User: How does a nanobody grip a largely helical surface where aromatic and aliphatic side chains lie among charges and amides? The target is a DUF2913 family protein from Citrobacter.

Target sequence: MTMQNDYFKFTHTIEILRNNGWQNFLLTPEKWRNLHDKIKVRKGNFIFMDDTRLQECFGAQGEIVKPFCIRVYGDVEFAKLTFIKHHLPVEFVKDISNEFHHFQFLTDK

Starting nanobody: DVQLVESGGGLVQPGGSLRLSCAASESIYSKNIMAWYRQGPGEQRELVAVIFRGDNLQYADSVKGRFTISRDNAKNMVYLLMSNLRPEDTAVYYCNRNVFLPWGQGTQVTVSS

Expert: It has to cover the oily patches while leaving polar groups with partners or water. Structures and outcomes here are computed, with each substitution's effect inferred from a predicted complex rather than measured. Numbering runs sequentially along each chain, not by an antibody scheme. Each variant is built on the baseline, the best design so far.

User: Binder Asp55 in CDR2 has no steady contact, and Leu101 in CDR3 makes a backbone hydrogen bond to target Arg18. What is the expected affinity change for Asp55Gly/Leu101Ala?

Expert: A predicted increase, and both substitutions enter the baseline. Gly55 makes no steady contact either, and Ala101 only grazes target Leu26. Binder Asn98 gains contacts with target Leu26 and Asp51, and binder Arg97 bonds to target Gln55, though binder Arg53 loses a hydrogen bond. Smaller residues may let the loops settle differently, but neither can be credited alone.

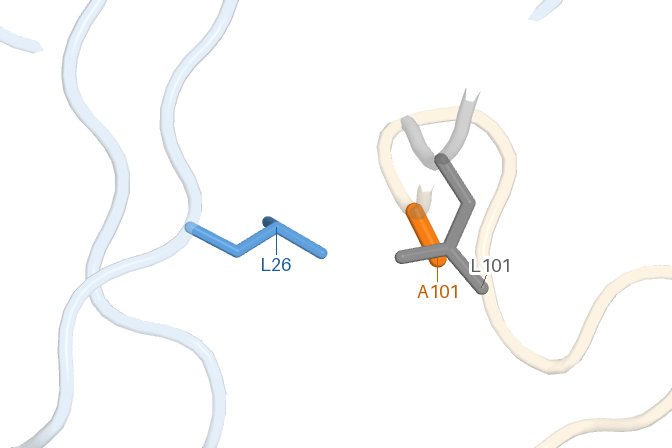
Leu101Ala beside target Leu26, with the old side chain gray, the new one orange and target residues blue. Each close-up shows one of several predicted models, with close polar atoms joined by dashes; the text counts only contacts that most of the models share.

User: Val50 in CDR2 rests against target Tyr7. Is Val50Phe predicted to harm or help the complex?

Expert: To harm it greatly. No reliable binding pose emerges, probably because the space beside target Tyr7 fits a compact valine but not a phenyl ring.

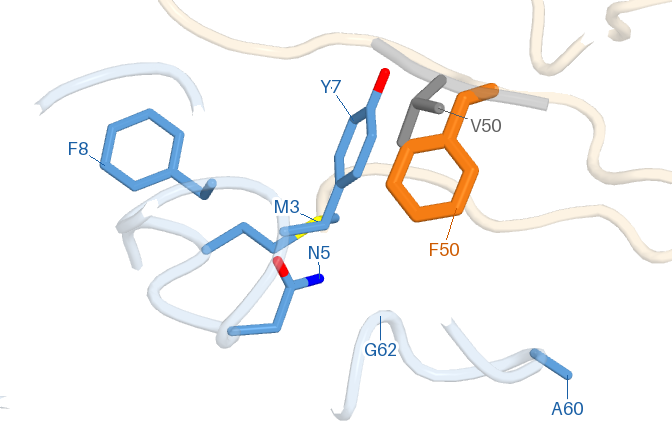
Val50Phe with target Asn5, Tyr7 and Phe8.

User: Phe52 in CDR2 contacts target Tyr7, Phe58 and Gly62, while Val99 in CDR3 meets target Thr11 and Ile14. Should Phe52Ser/Val99Asn make the binder stickier?

Expert: No, far less sticky in the prediction, with no dependable pose. Two nonpolar contact residues turn polar at once, and either could be responsible.

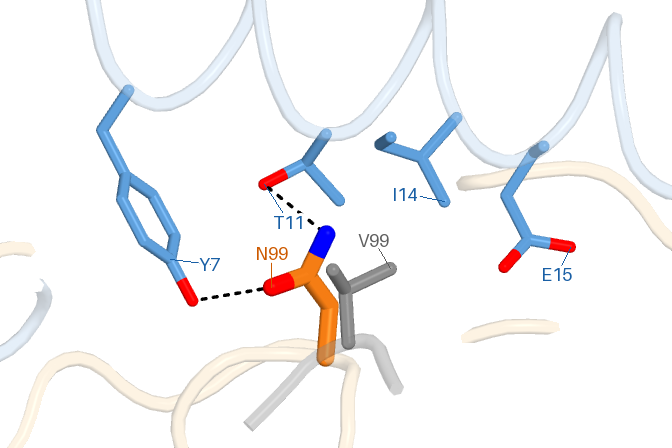
Val99Asn with target Tyr7, Thr11, Ile14 and Glu15.

User: Arg53 in CDR2 lies against target Gln55. Is Arg53Ser expected to outperform the baseline at binding?

Expert: Yes, it is predicted to outperform, and it becomes the baseline. Ser53 only brushes target Gln55. Binder Arg45 gains a salt bridge to target Glu15, and binder Asn98 trades its bond to target Asp51 for packing against target Leu54. Removing a long, flexible side chain plausibly lets the rest of the interface seat better.

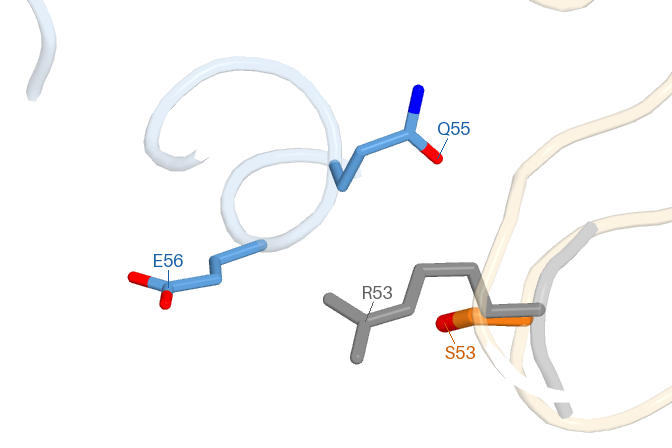
Arg53Ser with target Gln55 and Glu56.

User: Lys31 in CDR1 skims target Gln55, and binder Phe52 now contacts target Tyr7, Ala60 and Gly62. Does Lys31Ile/Phe52Val sacrifice binding strength?

Expert: Yes, predicted strength falls. Ile31 stays as peripheral as the lysine, while Val52 keeps only target Ala60. Valine's shorter reach is the likelier cause, though the pair cannot be separated.

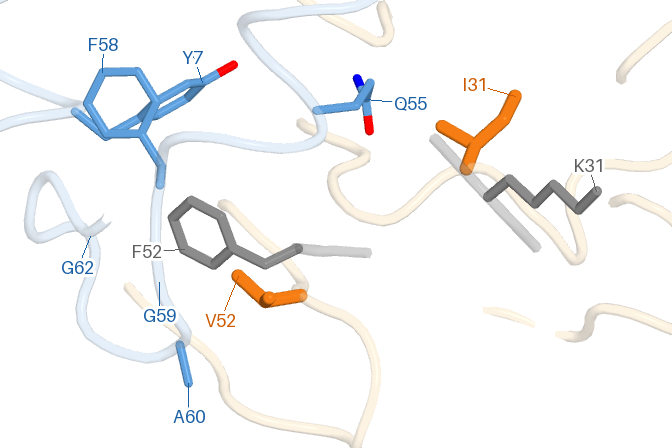
Lys31Ile/Phe52Val with target Tyr7, Gln55, Ala60 and Gly62.

User: Asn32 in CDR1 also just reaches target Gln55. With binder Phe52 covering that same patch, what affinity change is expected for Asn32Leu/Phe52Gly?

Expert: A large predicted decrease, and the pose becomes uncertain. Glycine offers no side chain to cover target Tyr7, although the leucine may contribute to the loss too.

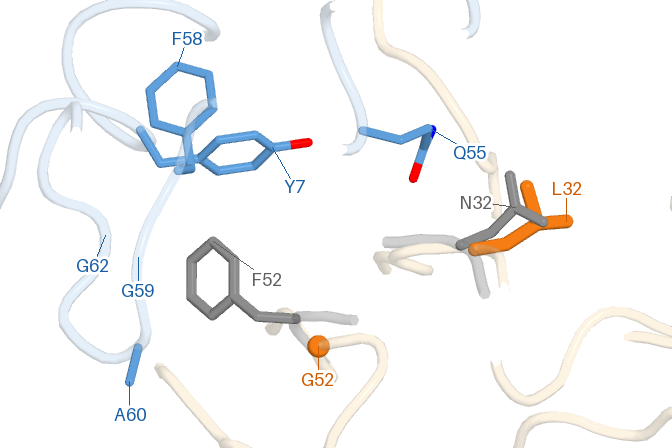
Asn32Leu/Phe52Gly laid onto the baseline's pose, with target Tyr7, Gln55, Ala60 and Gly62.

User: Phe100 in CDR3 sits in a pocket of target Phe10, Ile14, Asn24, Leu26, Ile47 and Met49, while binder Ala101 grazes target Leu26. Is Phe100Met/Ala101Ile harmful or helpful?

Expert: Very harmful, by prediction. Met100 keeps target Ile14, Leu26 and Met49 and makes a backbone bond to Asn24, but loses Phe10 and Ile47. Ile101 adds only glancing contact. A flexible chain may fit the pocket less well than the ring, or the larger neighbor may shift the loop.

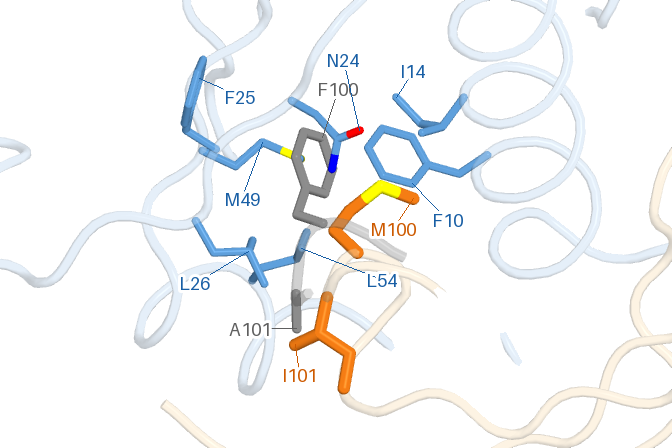
Phe100Met/Ala101Ile with target Phe10, Ile14, Asn24, Leu26 and Met49.

User: In CDR2, Leu57 has no steady contact and Gln58 hydrogen-bonds to target Gln61. Should Leu57Ile/Gln58Asn make the binder stickier?

Expert: Yes, stickier in the prediction, and both are carried forward. Ile57 stays out of contact, while Asn58 bonds to target Asn5 and the backbone of target Ala60 and Gly62. Binder Asn32 gains a bond to target Gln55, and binder Ala60 meets target Phe8. The shorter amide seems well placed against the target loop, though its effect is not isolated.

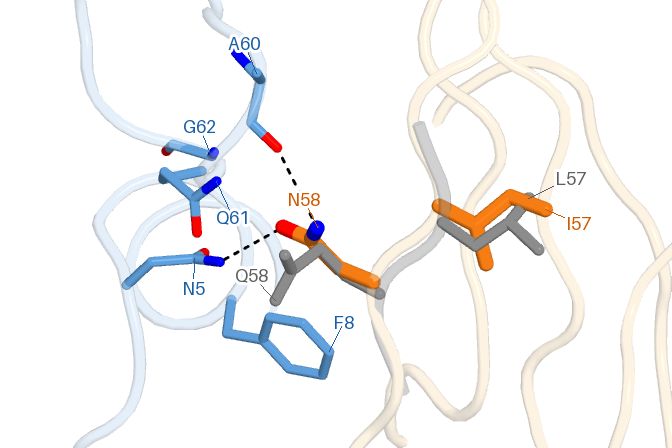
Leu57Ile/Gln58Asn with target Asn5, Ala60, Gln61 and Gly62.

User: Binder Phe52 now contacts target Tyr7, Phe58 and Gly62, and Tyr59 in CDR2 makes a backbone bond to target Gln4. Does Phe52Tyr/Tyr59Phe outperform the baseline?

Expert: No, it is predicted to underperform badly. Tyr52 touches target Ala60 and Gly62 but leaves Tyr7 and Phe58, and Phe59 loses the backbone bond. Binder Ser53 and Asn58 each lose a hydrogen bond too. Adding one hydroxyl and removing another may be enough to displace CDR2.

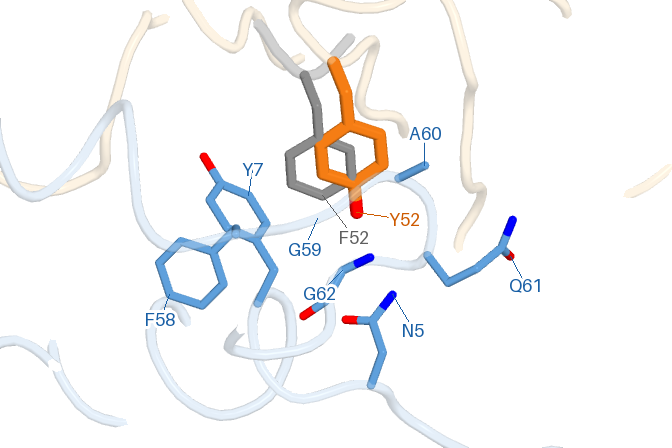
Phe52Tyr with target Tyr7, Phe58, Ala60 and Gly62.

User: Tyr29 in CDR1 has no steady contact with the target. Does Tyr29Ser sacrifice binding strength?

Expert: Yes, a great deal of predicted strength. Ser29 makes no steady contact either, yet binder Ser53 and Asp61 lose bonds to target Gln55 and Gln4. Direct contacts do not explain this; the ring may support the binder's own loop shape.

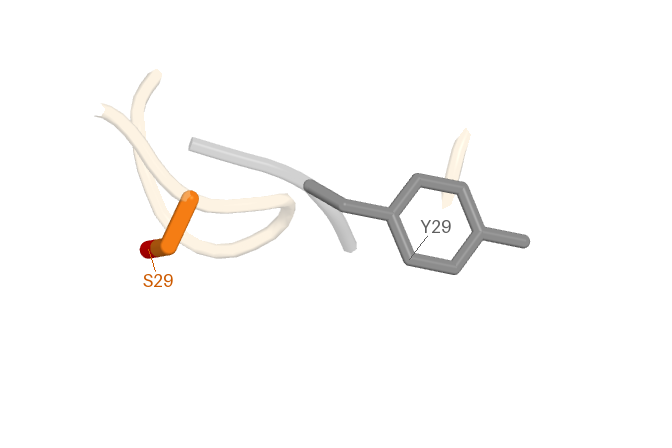
Tyr29Ser, with no target residue close enough to be drawn.

User: Arg97 in CDR3 forms a salt bridge with target Asp51, and binder Phe100 occupies its pocket. What is the expected affinity change for Arg97Tyr/Phe100Tyr?

Expert: A steep predicted decrease. Tyr97 has no steady partner, and Tyr100 moves toward target Thr11, Ile14 and Glu15, hydrogen-bonding to the last. The lost charge pair and a hydroxyl poorly suited to an oily pocket could both matter.

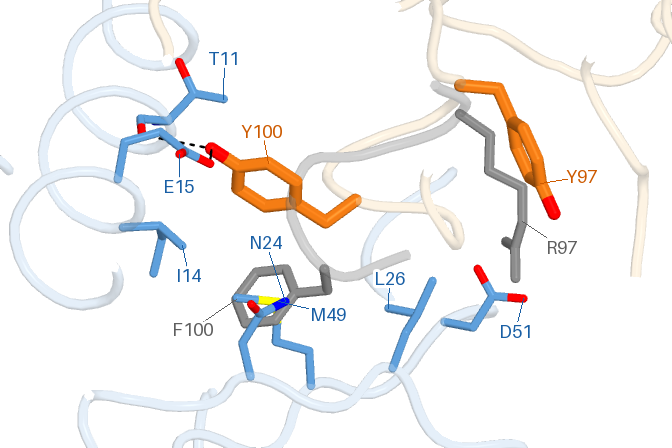
Arg97Tyr/Phe100Tyr with target Thr11, Ile14, Glu15, Met49 and Asp51.

User: Given binder Phe52 against target Tyr7, Phe58 and Gly62, and binder Tyr59 bonded to target Gln4, is Phe52Leu/Tyr59Leu harmful or helpful?

Expert: Harmful, in the prediction. Leu52 touches only target Ala60, and Leu59 skims target Gln4 and Phe8 without the bond. Being nonpolar seems insufficient at one or both positions, where a ring's shape may count.

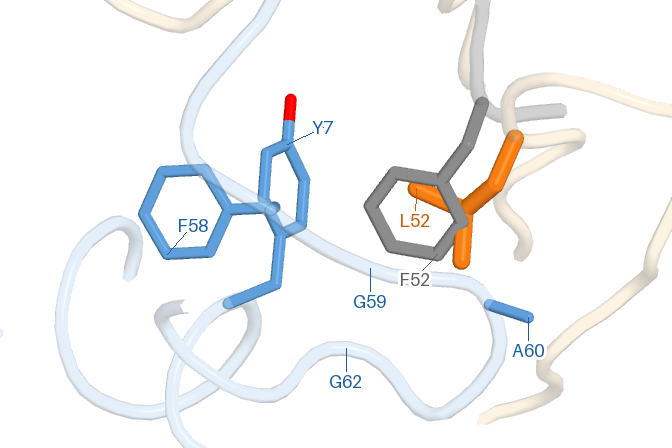
Phe52Leu with target Tyr7, Phe58, Ala60 and Gly62.

User: Binder Val99 nestles against target Thr11, Ile14 and Glu15. Should Val99Phe make the binder stickier?

Expert: No, predicted binding is much weaker. Phe99 reaches target Tyr7, Phe10 and Leu54 instead, while binder Phe100 loses target Phe10 and Ile14. The new ring apparently competes with its neighbor for the same surface.

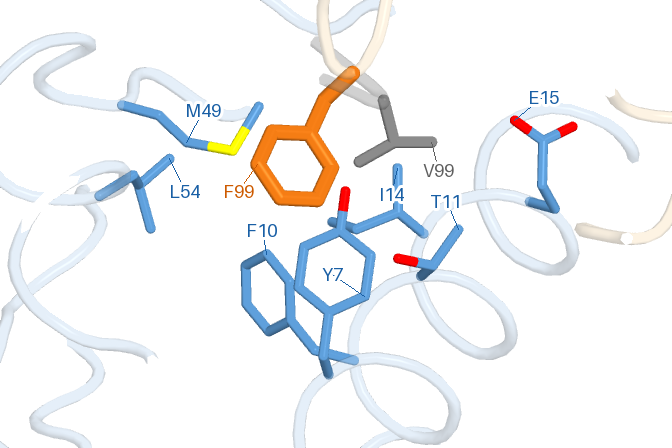
Val99Phe with target Tyr7, Phe10, Thr11, Ile14 and Leu54.

User: Binder Asn58 bonds to target Asn5, Ala60 and Gly62, and binder Phe100 is in its pocket. Does Asn58Val/Phe100Met outperform the baseline?

Expert: No, it is predicted to fall far short. Val58 touches target Phe8 and Gln61, but its side chain cannot hydrogen-bond. Met100 shifts toward target Thr11, Glu15 and Arg18, and binder framework Gln44 loses its bonds to target His12. Disturbing both regions probably costs more than the new packing returns.

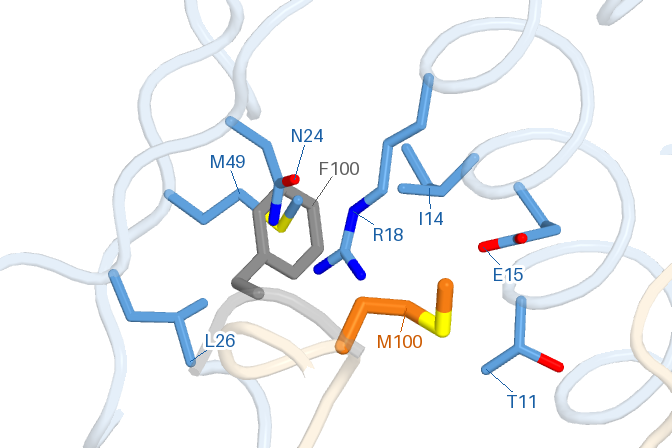
Phe100Met with target Thr11, Ile14, Glu15, Arg18 and Asn24.

User: Binder Phe100's neighbors include target Ile14, Leu26, Ile47 and Met49. Does Phe100Arg alone sacrifice binding strength?

Expert: Yes, predicted strength drops sharply, and no trustworthy pose remains. Burying a positive charge in a mostly nonpolar pocket with no acidic partner is probably too costly.

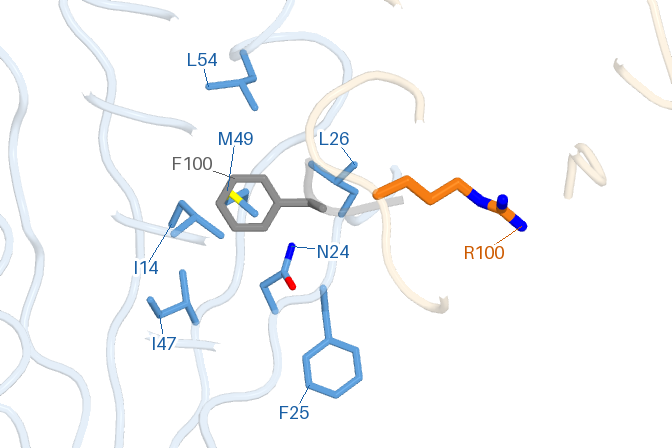
Phe100Arg with target Ile14, Leu26, Ile47 and Met49.

User: Binder Asn32 hydrogen-bonds to target Gln55, and binder Phe100 reaches target Ile47 in the pocket. What affinity change is expected for Asn32Leu/Phe100Trp?

Expert: A large predicted decrease. Leu32 loses the bond. Trp100 keeps most pocket contacts, exchanging target Ile47 for Leu54, but binder Gln44 and Asp61 lose bonds to target His12 and Gln4. The larger ring may tilt the binder, though the leucine could equally be responsible.

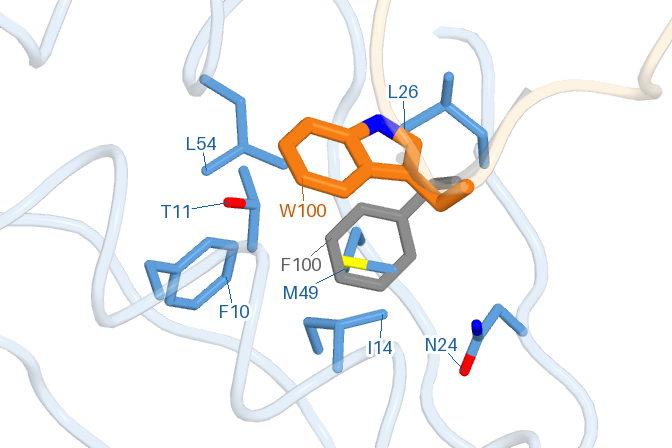
Phe100Trp with target Phe10, Ile14, Leu26, Met49 and Leu54.

User: Binder Tyr59 bonds to target Gln4 through the backbone. Is Tyr59Trp alone harmful or helpful?

Expert: Strongly harmful, by prediction. Trp59 only brushes target Gln4 and Phe8, and binder Gln44 and Ser53 also lose hydrogen bonds. Phenylalanine and leucine variants lack the Gln4 bond as well, suggesting that tyrosine helps position this stretch of backbone.

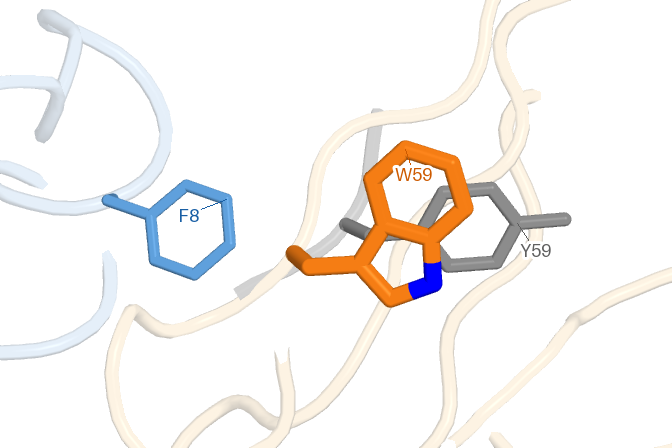
Tyr59Trp with target Phe8.

User: Binder Asn32 bonds to target Gln55, and binder Arg97 pairs with target Asp51. Should Asn32Gln/Arg97Asn make the binder stickier?

Expert: No, less sticky in the prediction. Gln32 loses its bond, and Asn97 has a backbone bond to target Gln55 in place of the salt bridge. CDR2 contacts also rearrange. Either the longer amide or the missing charge could account for the decline.

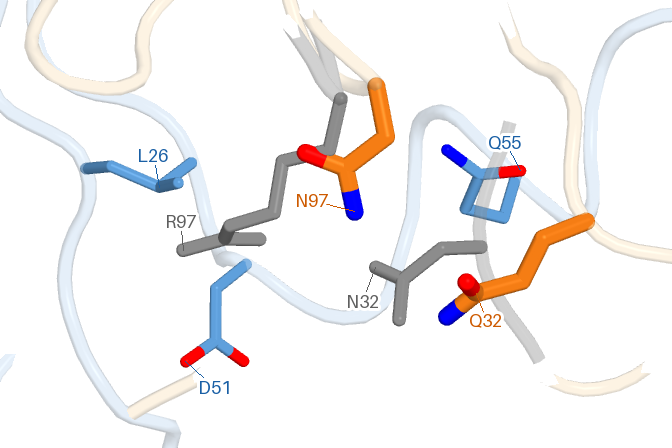
Asn32Gln/Arg97Asn with target Leu26, Asp51 and Gln55.

User: Asn98 in CDR3 lies against target Leu54, and binder Phe100 fills the pocket lined by target Phe10, Leu26 and Met49. Does Asn98Gln/Phe100Gly outperform the baseline?

Expert: No, they are predicted to perform alike, so the baseline stays. Gly100 hardly touches the pocket, but Gln98 contacts target Leu26 and Leu54 and bonds to target Asp51. Binder Val99 gains target Phe10, and binder Ala101 and Trp103 engage target Arg18. The loop seems to compensate by repacking, so the ring is not indispensable in this combination.

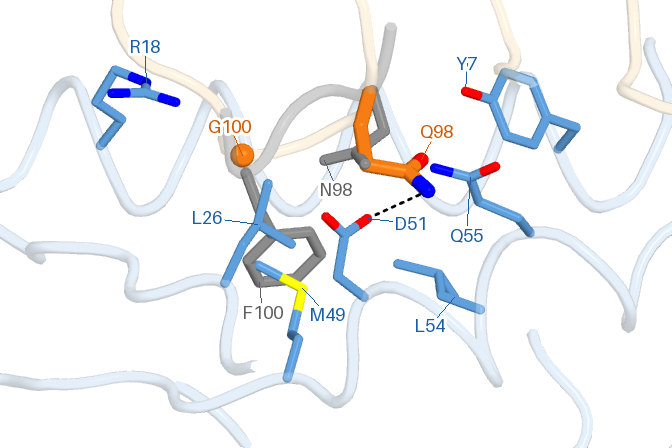
Asn98Gln/Phe100Gly with target Arg18, Leu26, Met49, Asp51 and Leu54.

User: Which design is best overall, and what does this target want from a binder?

Expert: The best carries Arg53Ser/Asp55Gly/Leu57Ile/Gln58Asn/Leu101Ala. It is predicted to bind far better than the start, with a confidently modelled interface.

Final nanobody: DVQLVESGGGLVQPGGSLRLSCAASESIYSKNIMAWYRQGPGEQRELVAVIFSGGNINYADSVKGRFTISRDNAKNMVYLLMSNLRPEDTAVYYCNRNVFAPWGQGTQVTVSS

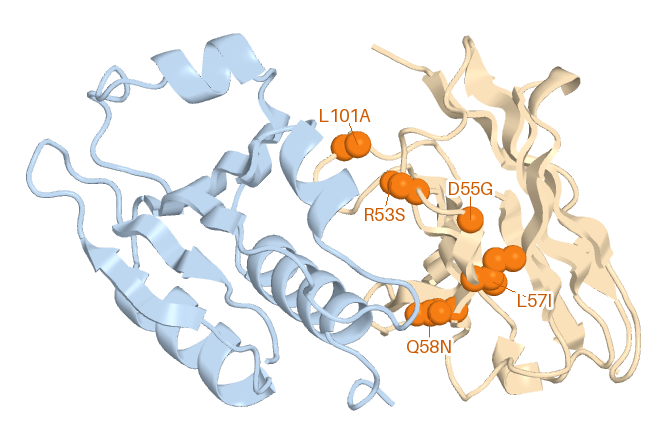
The whole final complex, target pale blue and binder pale orange, with side chains that differ from the start as orange spheres.

The predictions favor closely fitted nonpolar contacts: compact binder Val50 and aromatic Phe52 against target Tyr7, compact Val99 against target Thr11 and Ile14, and Phe100 in the pocket around target Leu26 and Met49. Glycine at binder position 100 is tolerated alongside Gln98, but is untested alone.

Around these, they favor short polar residues, with binder Asn32 and Ser53 at target Gln55 and binder Asn58 at target Asn5 and the nearby loop backbone. Binder Arg97 and Arg45 pair with target Asp51 and Glu15, and framework Gln44 bonds to target His12. Binder Tyr29 and Tyr59 are worth keeping, apparently for structural support, as are the small Gly55 and Ala101.

They disfavor phenyl rings at binder positions 50 and 99 and a positive charge at 100. Every variant replacing binder Asn32, Phe52 or Arg97 also has weaker predicted binding, though those preferences are less certain because each comes with a second substitution.